The target is a DNA-binding response regulator from Streptomyces: MTYRTTDNQRTGPQEDFSSIPAAPPTPGDLHAIPSLTPREREVLTLLGYAADNREISRRLGIAERTVKAHLTNLMTKIKVSSRTEAALYAYAHHGSLTDRP

The starting binder is an antibody Fv: VH: EVQLVESGGGLVQPGGSLRLSCATSGYIDDDYIMHWMRQAPGKGLEWVAGIFRDGSSSSYADSVKGRFTISVDKSKNTLYLQMNSLRAEDTAVYYCARGPDDDDDSEVYGLDVWGQGTLVTVSS VL: DIQMTQSPSSLSASVGDRVTITCRASQDILDFLNWYQQKPGKAPKLLIYYADSLQSGVPSRFSGSGSGTDYTLTISSLQPEDFATYYCQQDIDTPYTFGAGTKVEIK

Here is the predicted structure of the unmutated complex.
């Protein structure tokens, strides 16, 4: 029965910035943007600016509960599972969300 | 029990102005949105404007944007609609109403309290 | 703007009949659909909110159903006091918009 030396450090390998992998892929489905309603697109855009639901509500003139409904529905469409992923999606795809007429 | 009472309607010439008031009796949570609707004689209902009860944001129908101003005075429990540059097509009974609640933990209530309306007639 | 198409524009029915009124939205309104009753000379009265929730004090013969773009108000057994005009209305987005109304007349 072989045993590693006692009290080995349990740290994983040290991260070297020169060897850090490329950024992880942006979550969600880029092809879903055309399926968003105009209001869903506005809510998602504001998430990319890290706006909370009350700020979105006041900027768009709609109740917070309708902001939540739009957020839940758009997250299903773009195939993300959290507000954080939705915000990353909105930030990464800002040009596509705001590129219109 | 919450009650809403509109006042300030009347006969006005085209291009004129009126200010409607909607007095509240009872308590309305600051998280409610207050609204004006209108109904032309023999016609359907049309939403005109809405405002958060704290005055933080307002919205308008395209047909009245730039001519009408919704406002709230919480110290008087009164909602206002300032109507400028009135046109014949603005002739209607004007209703104030509350709802829905903007609180994300509340139940949805629609427009659950309405006033009885005040008539605005725009005619030469 | 979200267009609300309500049908029929009017109907005649007898006391005791089942009455169905439909409302179609131009986009998904996520069940943010309300129904109102209005009698001549009176303000509208909320019947149903959030597609299928019955407002307090409204008789249980009224019910709402539907989802997405297609919604229905049902009166299971029409009573004489149900003679009125009925409106659907969406509140997912401003401007809030109403259907054109359905006038229910008793034969």
């Amino acid at each position: 029965m072989t045993y590693r030396t006692t009290d080995n450090q349990r740290t994983g390998p040290q991260e070297d910035f020169s060897s850090i992998p490329a950024a992880p892929p942006t979550p969600g489905d880029l092809h879903a943007i055309p399926s968003l309603t105009p209001r869903e697109r506005e809510v998602l855009t504001l998430l990319g600016y890290a706006a909370d639901n009350r700020e979105i509500s006041r900027r768009l003139g709609i109740a917070e509960r309708t902001v939540k409904a739009h957020l839940t529905n758009l997250m299903t469409k773009i195939k993300v599972s959290s507000r954080t992923e939705a915000a990353l999606y909105a930030y990464a795809h800002h040009g596509s969300l705001t590129d219109r007429p | 029990e919450v009650q809403l009472v509109e006042s300030g309607g009347g006969l006005v010439q085209p291009g004129g102005s009126l200010r409607l008031s909607c007095a509240t009796s009872g308590y309305i949570d600051d998280d409610y949105i207050m609204h004006w609707m209108r109904q032309a004689p023999g016609k359907g209902l049309e939403w005109v404007a809405g405002i958060f009860r704290d005055g933080s944001s307002s919205s308008y129908a395209d047909s009245v944007k730039g001519r009408f101003t919704i406002s709230v005075d919480k110290s008087k429990n009164t909602l206002y609609l300032q109507m400028n540059s009135l046109r014949a097509e603005d002739t209607a009974v004007y209703y104030c109403a509350r709802g829905p609640d903007d609180d994300d933990d509340s139940e949805v209530y629609g427009l659950d309290v309405w006033g009885q309306g005040t008539l605005v007639t725009v005619s030469s | 703007d979200i267009q609300m198409t309500q049908s029929p524009s009017s109907l005649s029915a007898s006391v005791g009949d089942r009455v169905t009124i439909t409302c179609r939205a131009s986009q998904d309104i996520l069940d943010f659909l309300n129904w109102y009753q209005q009698k001549p000379g009176k303000a509208p009265k909320l019947l149903i909110y959030y597609a299928d929730s019955l407002q307090s004090g409204v008789p249980s013969r009224f019910s709402g159903s539907g989802s997405g773009t297609d919604y229905t108000l049902t009166i299971s057994s029409l009573q004489p006091e149900d003679f009125a005009t009925y409106y659907c209305q969406q509140d997912i987005d401003t401007p809030y918009t109403f259907g054109a109304g359905t006038k229910v007349e008793i034969k």

The site is mostly helical and rich in basic residues. Target R39, R54, S57, R58, L60, E64–T66, K68–H70 and N73 lie in helices, while T37 and G61–A63 lie in loops. Binder residues are marked HC (heavy chain) or LC (light chain) and numbered sequentially along each chain. All structures and outcomes here are model predictions, and none comes from an experiment.

Q: What do LC L30Y and LC F32Q, both in CDR-L1, do to the starting design?

A: Predicted affinity falls sharply. LC L30 rests against target A69 and N73, and LC F32 against target R65, T66 and A69. The variant cannot be placed reliably. A bulkier residue beside a more polar one may spoil this hydrophobic patch, though either could be responsible.

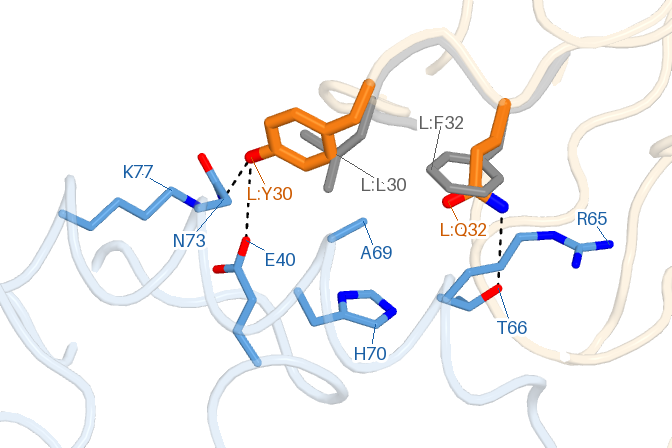
LC L30Y and LC F32Q near target R65, T66, A69 and N73, with old side chains gray, new ones orange and target residues blue. Only one of the repeated predictions is pictured each time, with dashes for its possible hydrogen bonds; only those that persist from model to model count as bonds in the text.

Q: What follows from HC E107D in CDR-H3?

A: Predicted affinity rises, and this becomes the working design. Neither acid holds a lasting contact with the target. Meanwhile HC D101 loses its backbone hydrogen bond to target R65, and HC D102 leaves target A63. The loop may settle differently, but the contacts do not explain the gain.

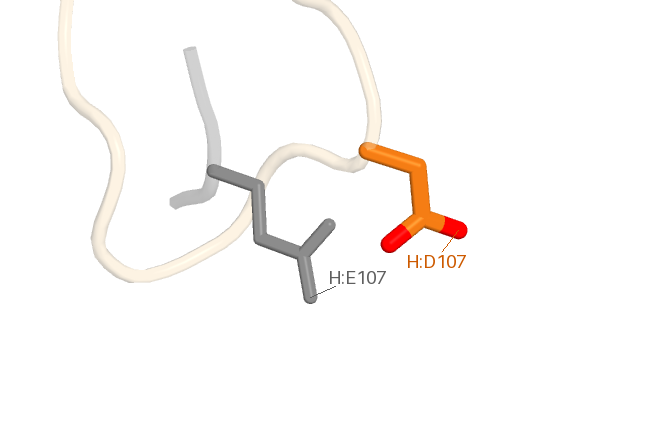
HC E107D, with the old binder laid onto the new pose and no target residue near enough to draw.

Q: How does LC F32G fare alone?

A: It brings a steep fall in predicted affinity. Glycine removes the ring that covers target R65, T66 and A69, and no dependable pose remains. The ring probably supplies important packing, although glycine may also loosen the loop.

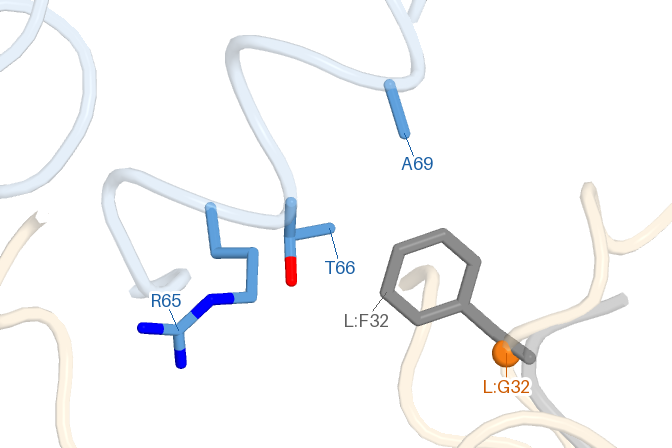
LC F32G beside target R65, T66 and A69.

Q: What happens with HC S59Q in CDR-H2 and LC D93E in CDR-L3?

A: Predicted affinity falls a long way. HC S59 only grazes target G61, whereas LC D93 forms a salt bridge with target R39. Both replacements are longer, and the binding geometry becomes uncertain. Glutamate could misplace the charge, or glutamine could crowd the interface.

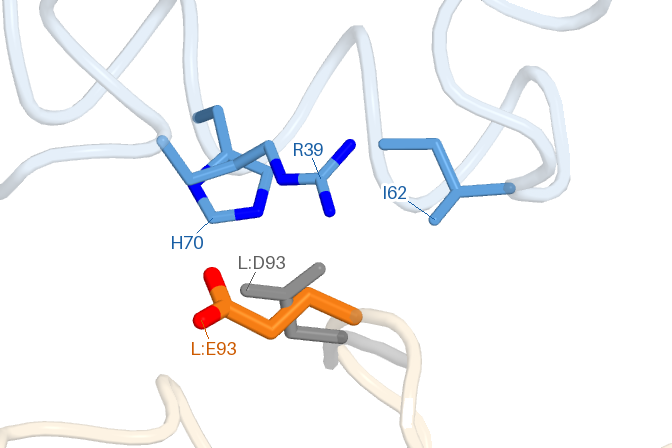
LC D93E with target R39, I62 and H70.

Q: This round combines HC D102R and HC S106N in CDR-H3 with LC T94L in CDR-L3. What is the result?

A: Predicted affinity rises, and all three join the working design. HC D102 pairs with target K68 but sits beside the negative target E64. Arginine instead forms a salt bridge with that glutamate, while lying against the positive target R54. LC T94 only brushes the target, whereas leucine fits against target G61 and I62. HC 106 stays out of regular contact.

Elsewhere, HC F52 reaches target S57, and HC D103 gains a backbone hydrogen bond to target E64. Better charge pairing and added hydrophobic contact are both plausible causes, but neither is tested alone.

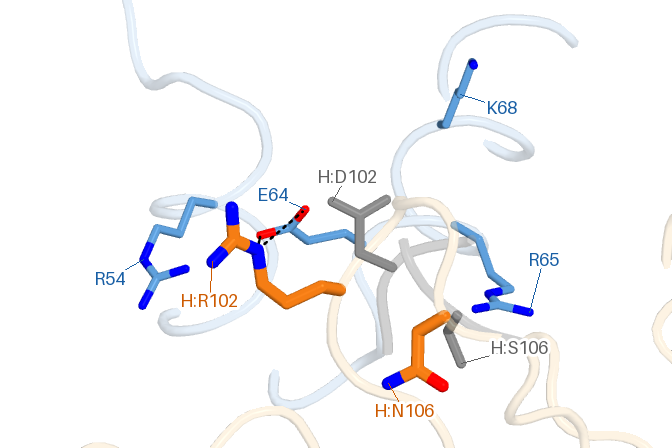
HC D102R and HC S106N with target R54, E64, R65 and K68.

Q: What if HC S57Y, in CDR-H2, accompanies HC R102D?

A: Predicted affinity falls heavily. HC S57 hydrogen-bonds to the backbone of target R58, and HC R102 pairs with target E64, but the variant has no trustworthy pose. Earlier designs accommodate aspartate at HC 102, which casts some suspicion on the bulky tyrosine without isolating it.

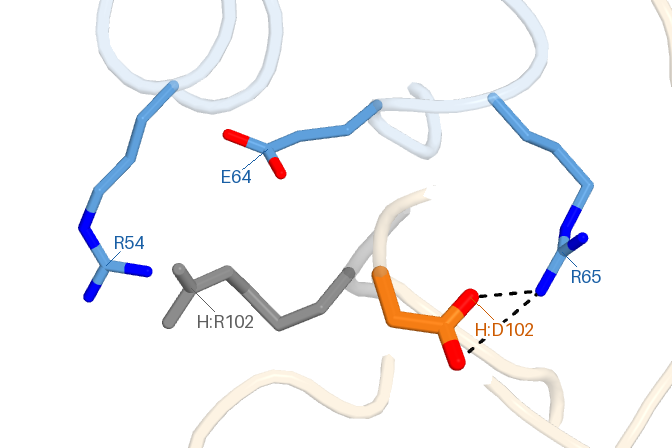
HC R102D near target R54, E64 and R65.

Q: What does LC S53T do in CDR-L2?

A: Predicted affinity falls. Neither serine nor threonine engages the target consistently. HC D54 gains a salt bridge with target R54, while HC D103 loses its backbone bond to target E64. How one distant methyl group causes this is unclear.

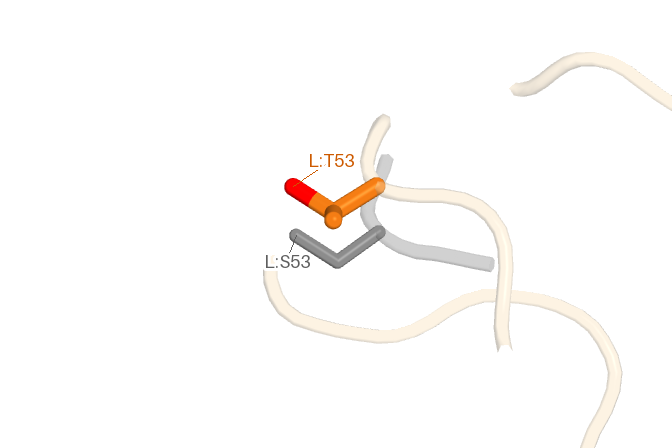
LC S53T, with no target residue within drawing range.

Q: How do HC S57T and LC F32Y perform together?

A: The fall in predicted affinity is large, and the model finds no convincing pose. Threonine adds a branch where serine meets target R58, and tyrosine adds a hydroxyl to the ring over target R65, T66 and A69. At least one of these spots may have little spare room.

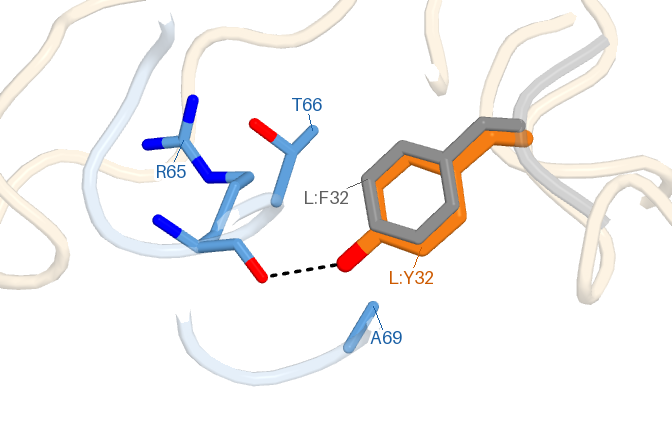
LC F32Y with target R65, T66 and A69.

Q: What comes of HC S57L with LC L30D?

A: Predicted affinity falls steeply. HC 57 gives up the hydroxyl available to target R58, while LC 30 trades the leucine against target A69 and N73 for a charge. With no reliable pose, a polarity mismatch at either position is only an inference.

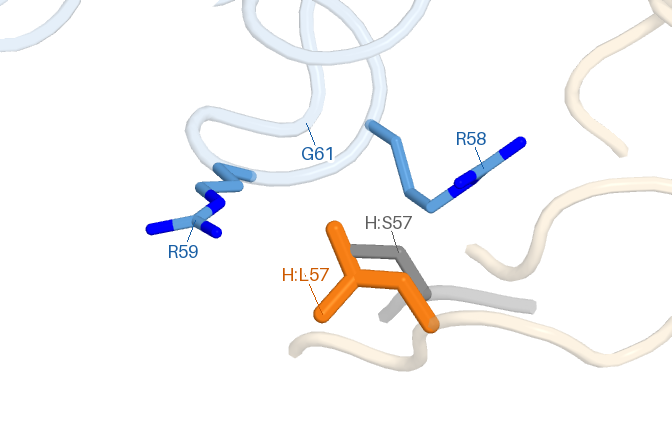
HC S57L near target R58, R59 and G61.

Q: What about HC I33M in CDR-H1, together with HC N106S?

A: Predicted affinity falls sharply. HC I33 skims target G61, I62 and A63, whereas methionine presses against the alanine. Serine at HC 106 makes a backbone hydrogen bond to target R65 that asparagine lacks here.

HC D31, D101 and R102 also gain polar contacts, but HC D101 loses its backbone pairing with target E64, and HC F52 and S56 both release target R58. Those losses may outweigh the gains, whichever substitution drives them.

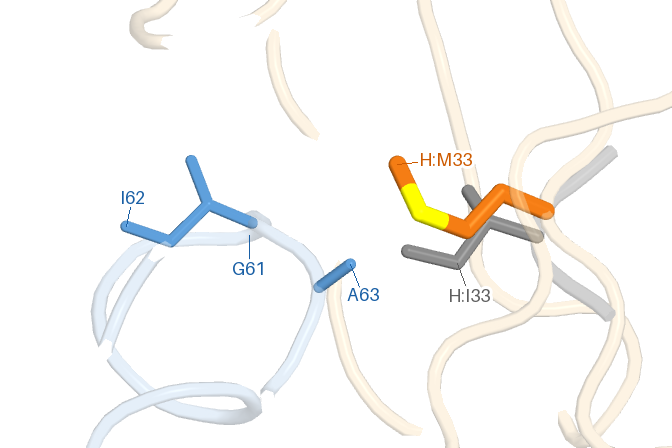
HC I33M beside target G61, I62 and A63.

Q: Where does pairing HC I28T in CDR-H1 with HC S57D lead?

A: Predicted affinity rises, and the working design takes both. HC 28 has no persistent target contact before or after. At HC 57, a hydrogen bond to the backbone of target R58 gives way to a salt bridge with its side chain. HC D103 also gains a salt bridge with target R65 and contact with target K68, while HC F52 leaves target S57. The new charge pairs are a likely explanation, though the threonine may contribute.

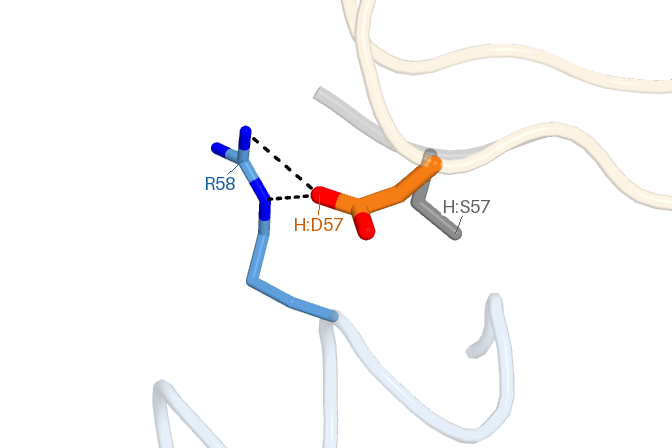
HC S57D next to target R58.

Q: What is the effect of HC I33E plus LC L30S?

A: A large fall in predicted affinity follows, with no settled pose. HC I33 lies lightly against target G61–A63, which offers glutamate no positive partner. Serine at LC 30 is probably too small to cover target A69 and N73 as leucine does. Either change could account for the loss.

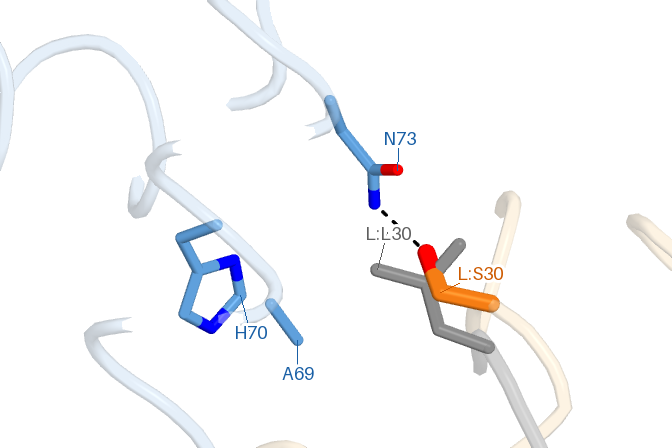
LC L30S with target A69, H70 and N73.

Q: How does the design respond to HC D103Q, in CDR-H3, with LC F32Y?

A: Predicted affinity falls markedly, and the pose is left in doubt. HC D103 forms salt bridges with target R65 and K68, which neutral glutamine cannot do. LC F32Y alters the ring beside that same arginine. Both rounds containing it go badly, but it has a partner each time, so its own cost is unknown.

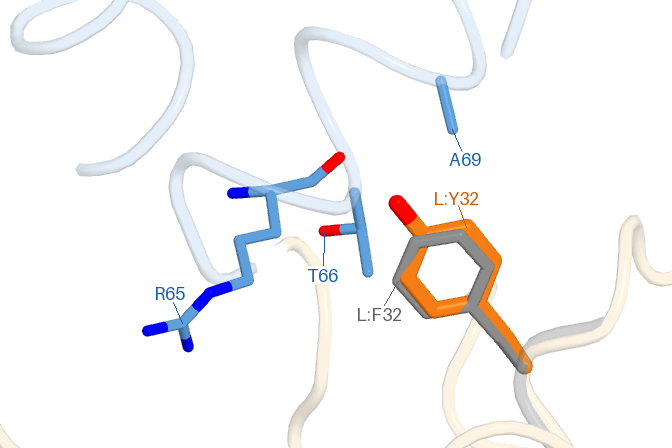
LC F32Y near target R65, T66 and A69, with the variant laid onto the earlier design's pose.

Q: What does HC V108I do in CDR-H3?

A: Predicted affinity holds about level, so valine stays. Both residues make a backbone hydrogen bond to target R65, an interaction that need not depend on an extra side-chain carbon. HC P100 gains contact with target A63, without evident benefit.

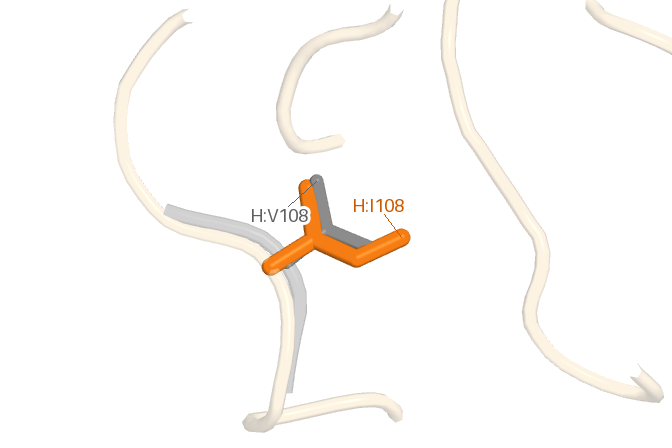
HC V108I, with no target residue close enough to show.

Q: What happens on making HC D57R?

A: Predicted affinity falls. Arginine still lies against target R58 and hydrogen-bonds to the backbone of target R59, but the salt bridge is gone. HC R102, D103 and V108 also lose contacts with target E64, K68 and R65, respectively. This single substitution supports the idea that a negative charge suits HC 57.

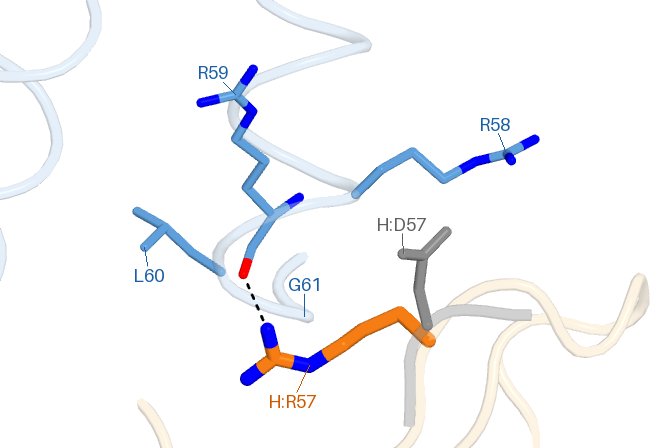
HC D57R alongside target R58, R59, L60 and G61.

Q: What do HC R102Y and HC D103R do as a pair?

A: Predicted affinity falls drastically, and no credible pose emerges. Tyrosine cannot replace the salt bridge to target E64. Arginine at HC 103 puts a positive charge where aspartate pairs with target R65 and K68. Lost attraction and new repulsion may both contribute.

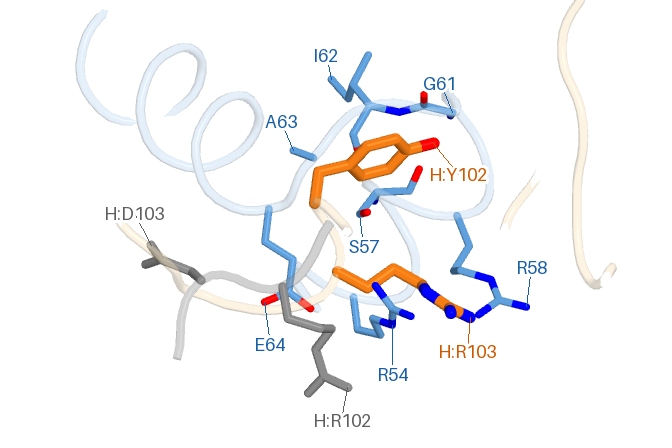
HC R102Y and HC D103R near target R54, R58, A63 and E64, with the variant laid onto the earlier design's pose.

Q: How does HC N106D compare with the working design?

A: Predicted affinity is essentially unchanged, and asparagine is kept. By now HC N106 has a backbone hydrogen bond to target R65, which aspartate only brushes. HC D103 gains contact with target E64. An added acid near an arginine seems to offer little without a salt bridge.

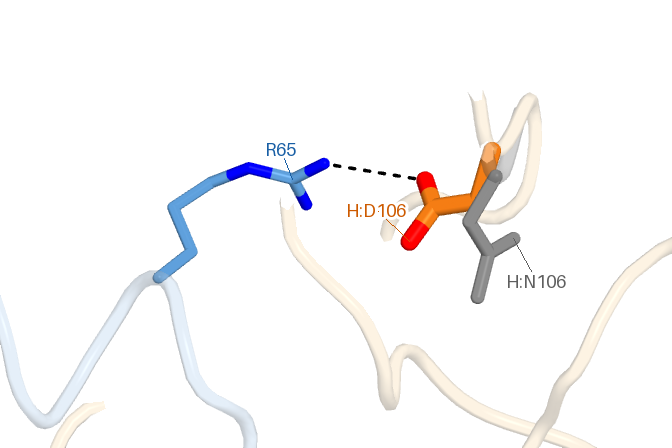
HC N106D near target R65.

Q: What does LC L30E do by itself?

A: It causes a steep fall in predicted affinity. Glutamate still meets target N73 but loses leucine's contact with target A69, and a new contact between HC P100 and target A63 does not compensate. Hydrophobic cover of target A69 probably matters, consistent with the poor showing of the tyrosine, aspartate and serine variants.

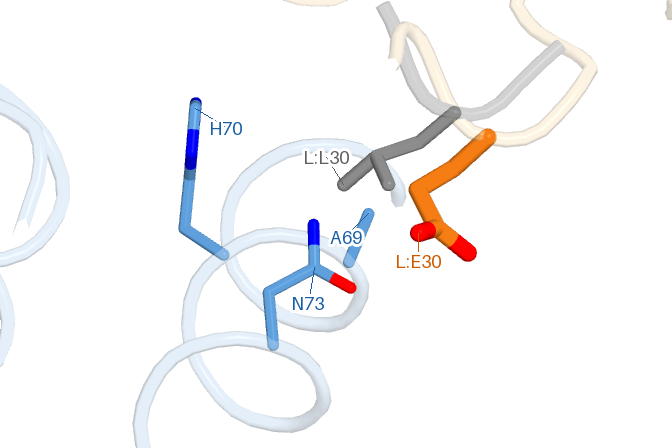
LC L30E with target A69, H70 and N73.

The best design overall carries HC I28T, HC S57D, HC D102R, HC S106N, HC E107D and LC T94L. Its predicted affinity is far above that of the start, and its interface is modelled with confidence.

Its sequence is: VH: EVQLVESGGGLVQPGGSLRLSCATSGYTDDDYIMHWMRQAPGKGLEWVAGIFRDGSDSSYADSVKGRFTISVDKSKNTLYLQMNSLRAEDTAVYYCARGPDRDDDNDVYGLDVWGQGTLVTVSS VL: DIQMTQSPSSLSASVGDRVTITCRASQDILDFLNWYQQKPGKAPKLLIYYADSLQSGVPSRFSGSGSGTDYTLTISSLQPEDFATYYCQQDIDLPYTFGAGTKVEIK

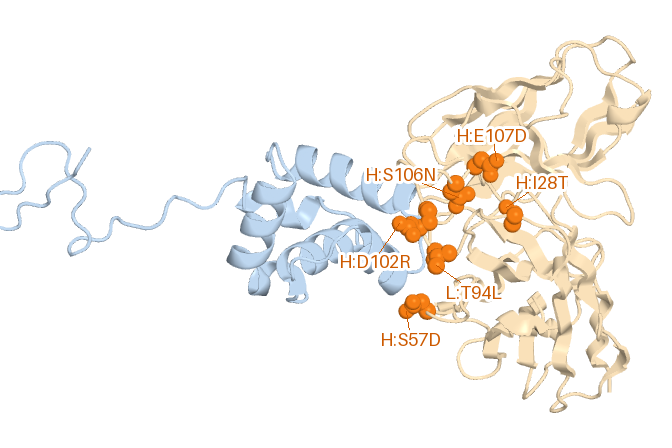
The final complex, with the target pale blue, the binder pale orange and side chains that differ from the start as orange spheres.

For this target, the predictions favor charges matched to individual partners. Aspartates at HC 54 and HC 57 pair with target R58, supported by HC F52 and S56. In CDR-H3, HC D101 pairs with target R54, HC R102 with target E64, and HC D103 with target R65 and K68. Target R65 also takes hydrogen bonds from HC Y109 and the backbone at HC 106 and 108. LC D93 pairs with target R39.

The predictions also favor hydrophobic side chains on the light chain: LC L30 and F32 over target A69 and its neighbors, LC I92 against target T66 and H70, and LC L94 against target G61 and I62. Aspartate at HC 107 and serine at LC 53 are preferred for reasons the contacts leave open.

The clearest things to avoid are glutamate at LC 30, glycine at LC 32 and arginine at HC 57. Removing the acid at HC 103, lengthening LC D93 and replacing HC I33 also look risky, though that evidence comes only from combined substitutions.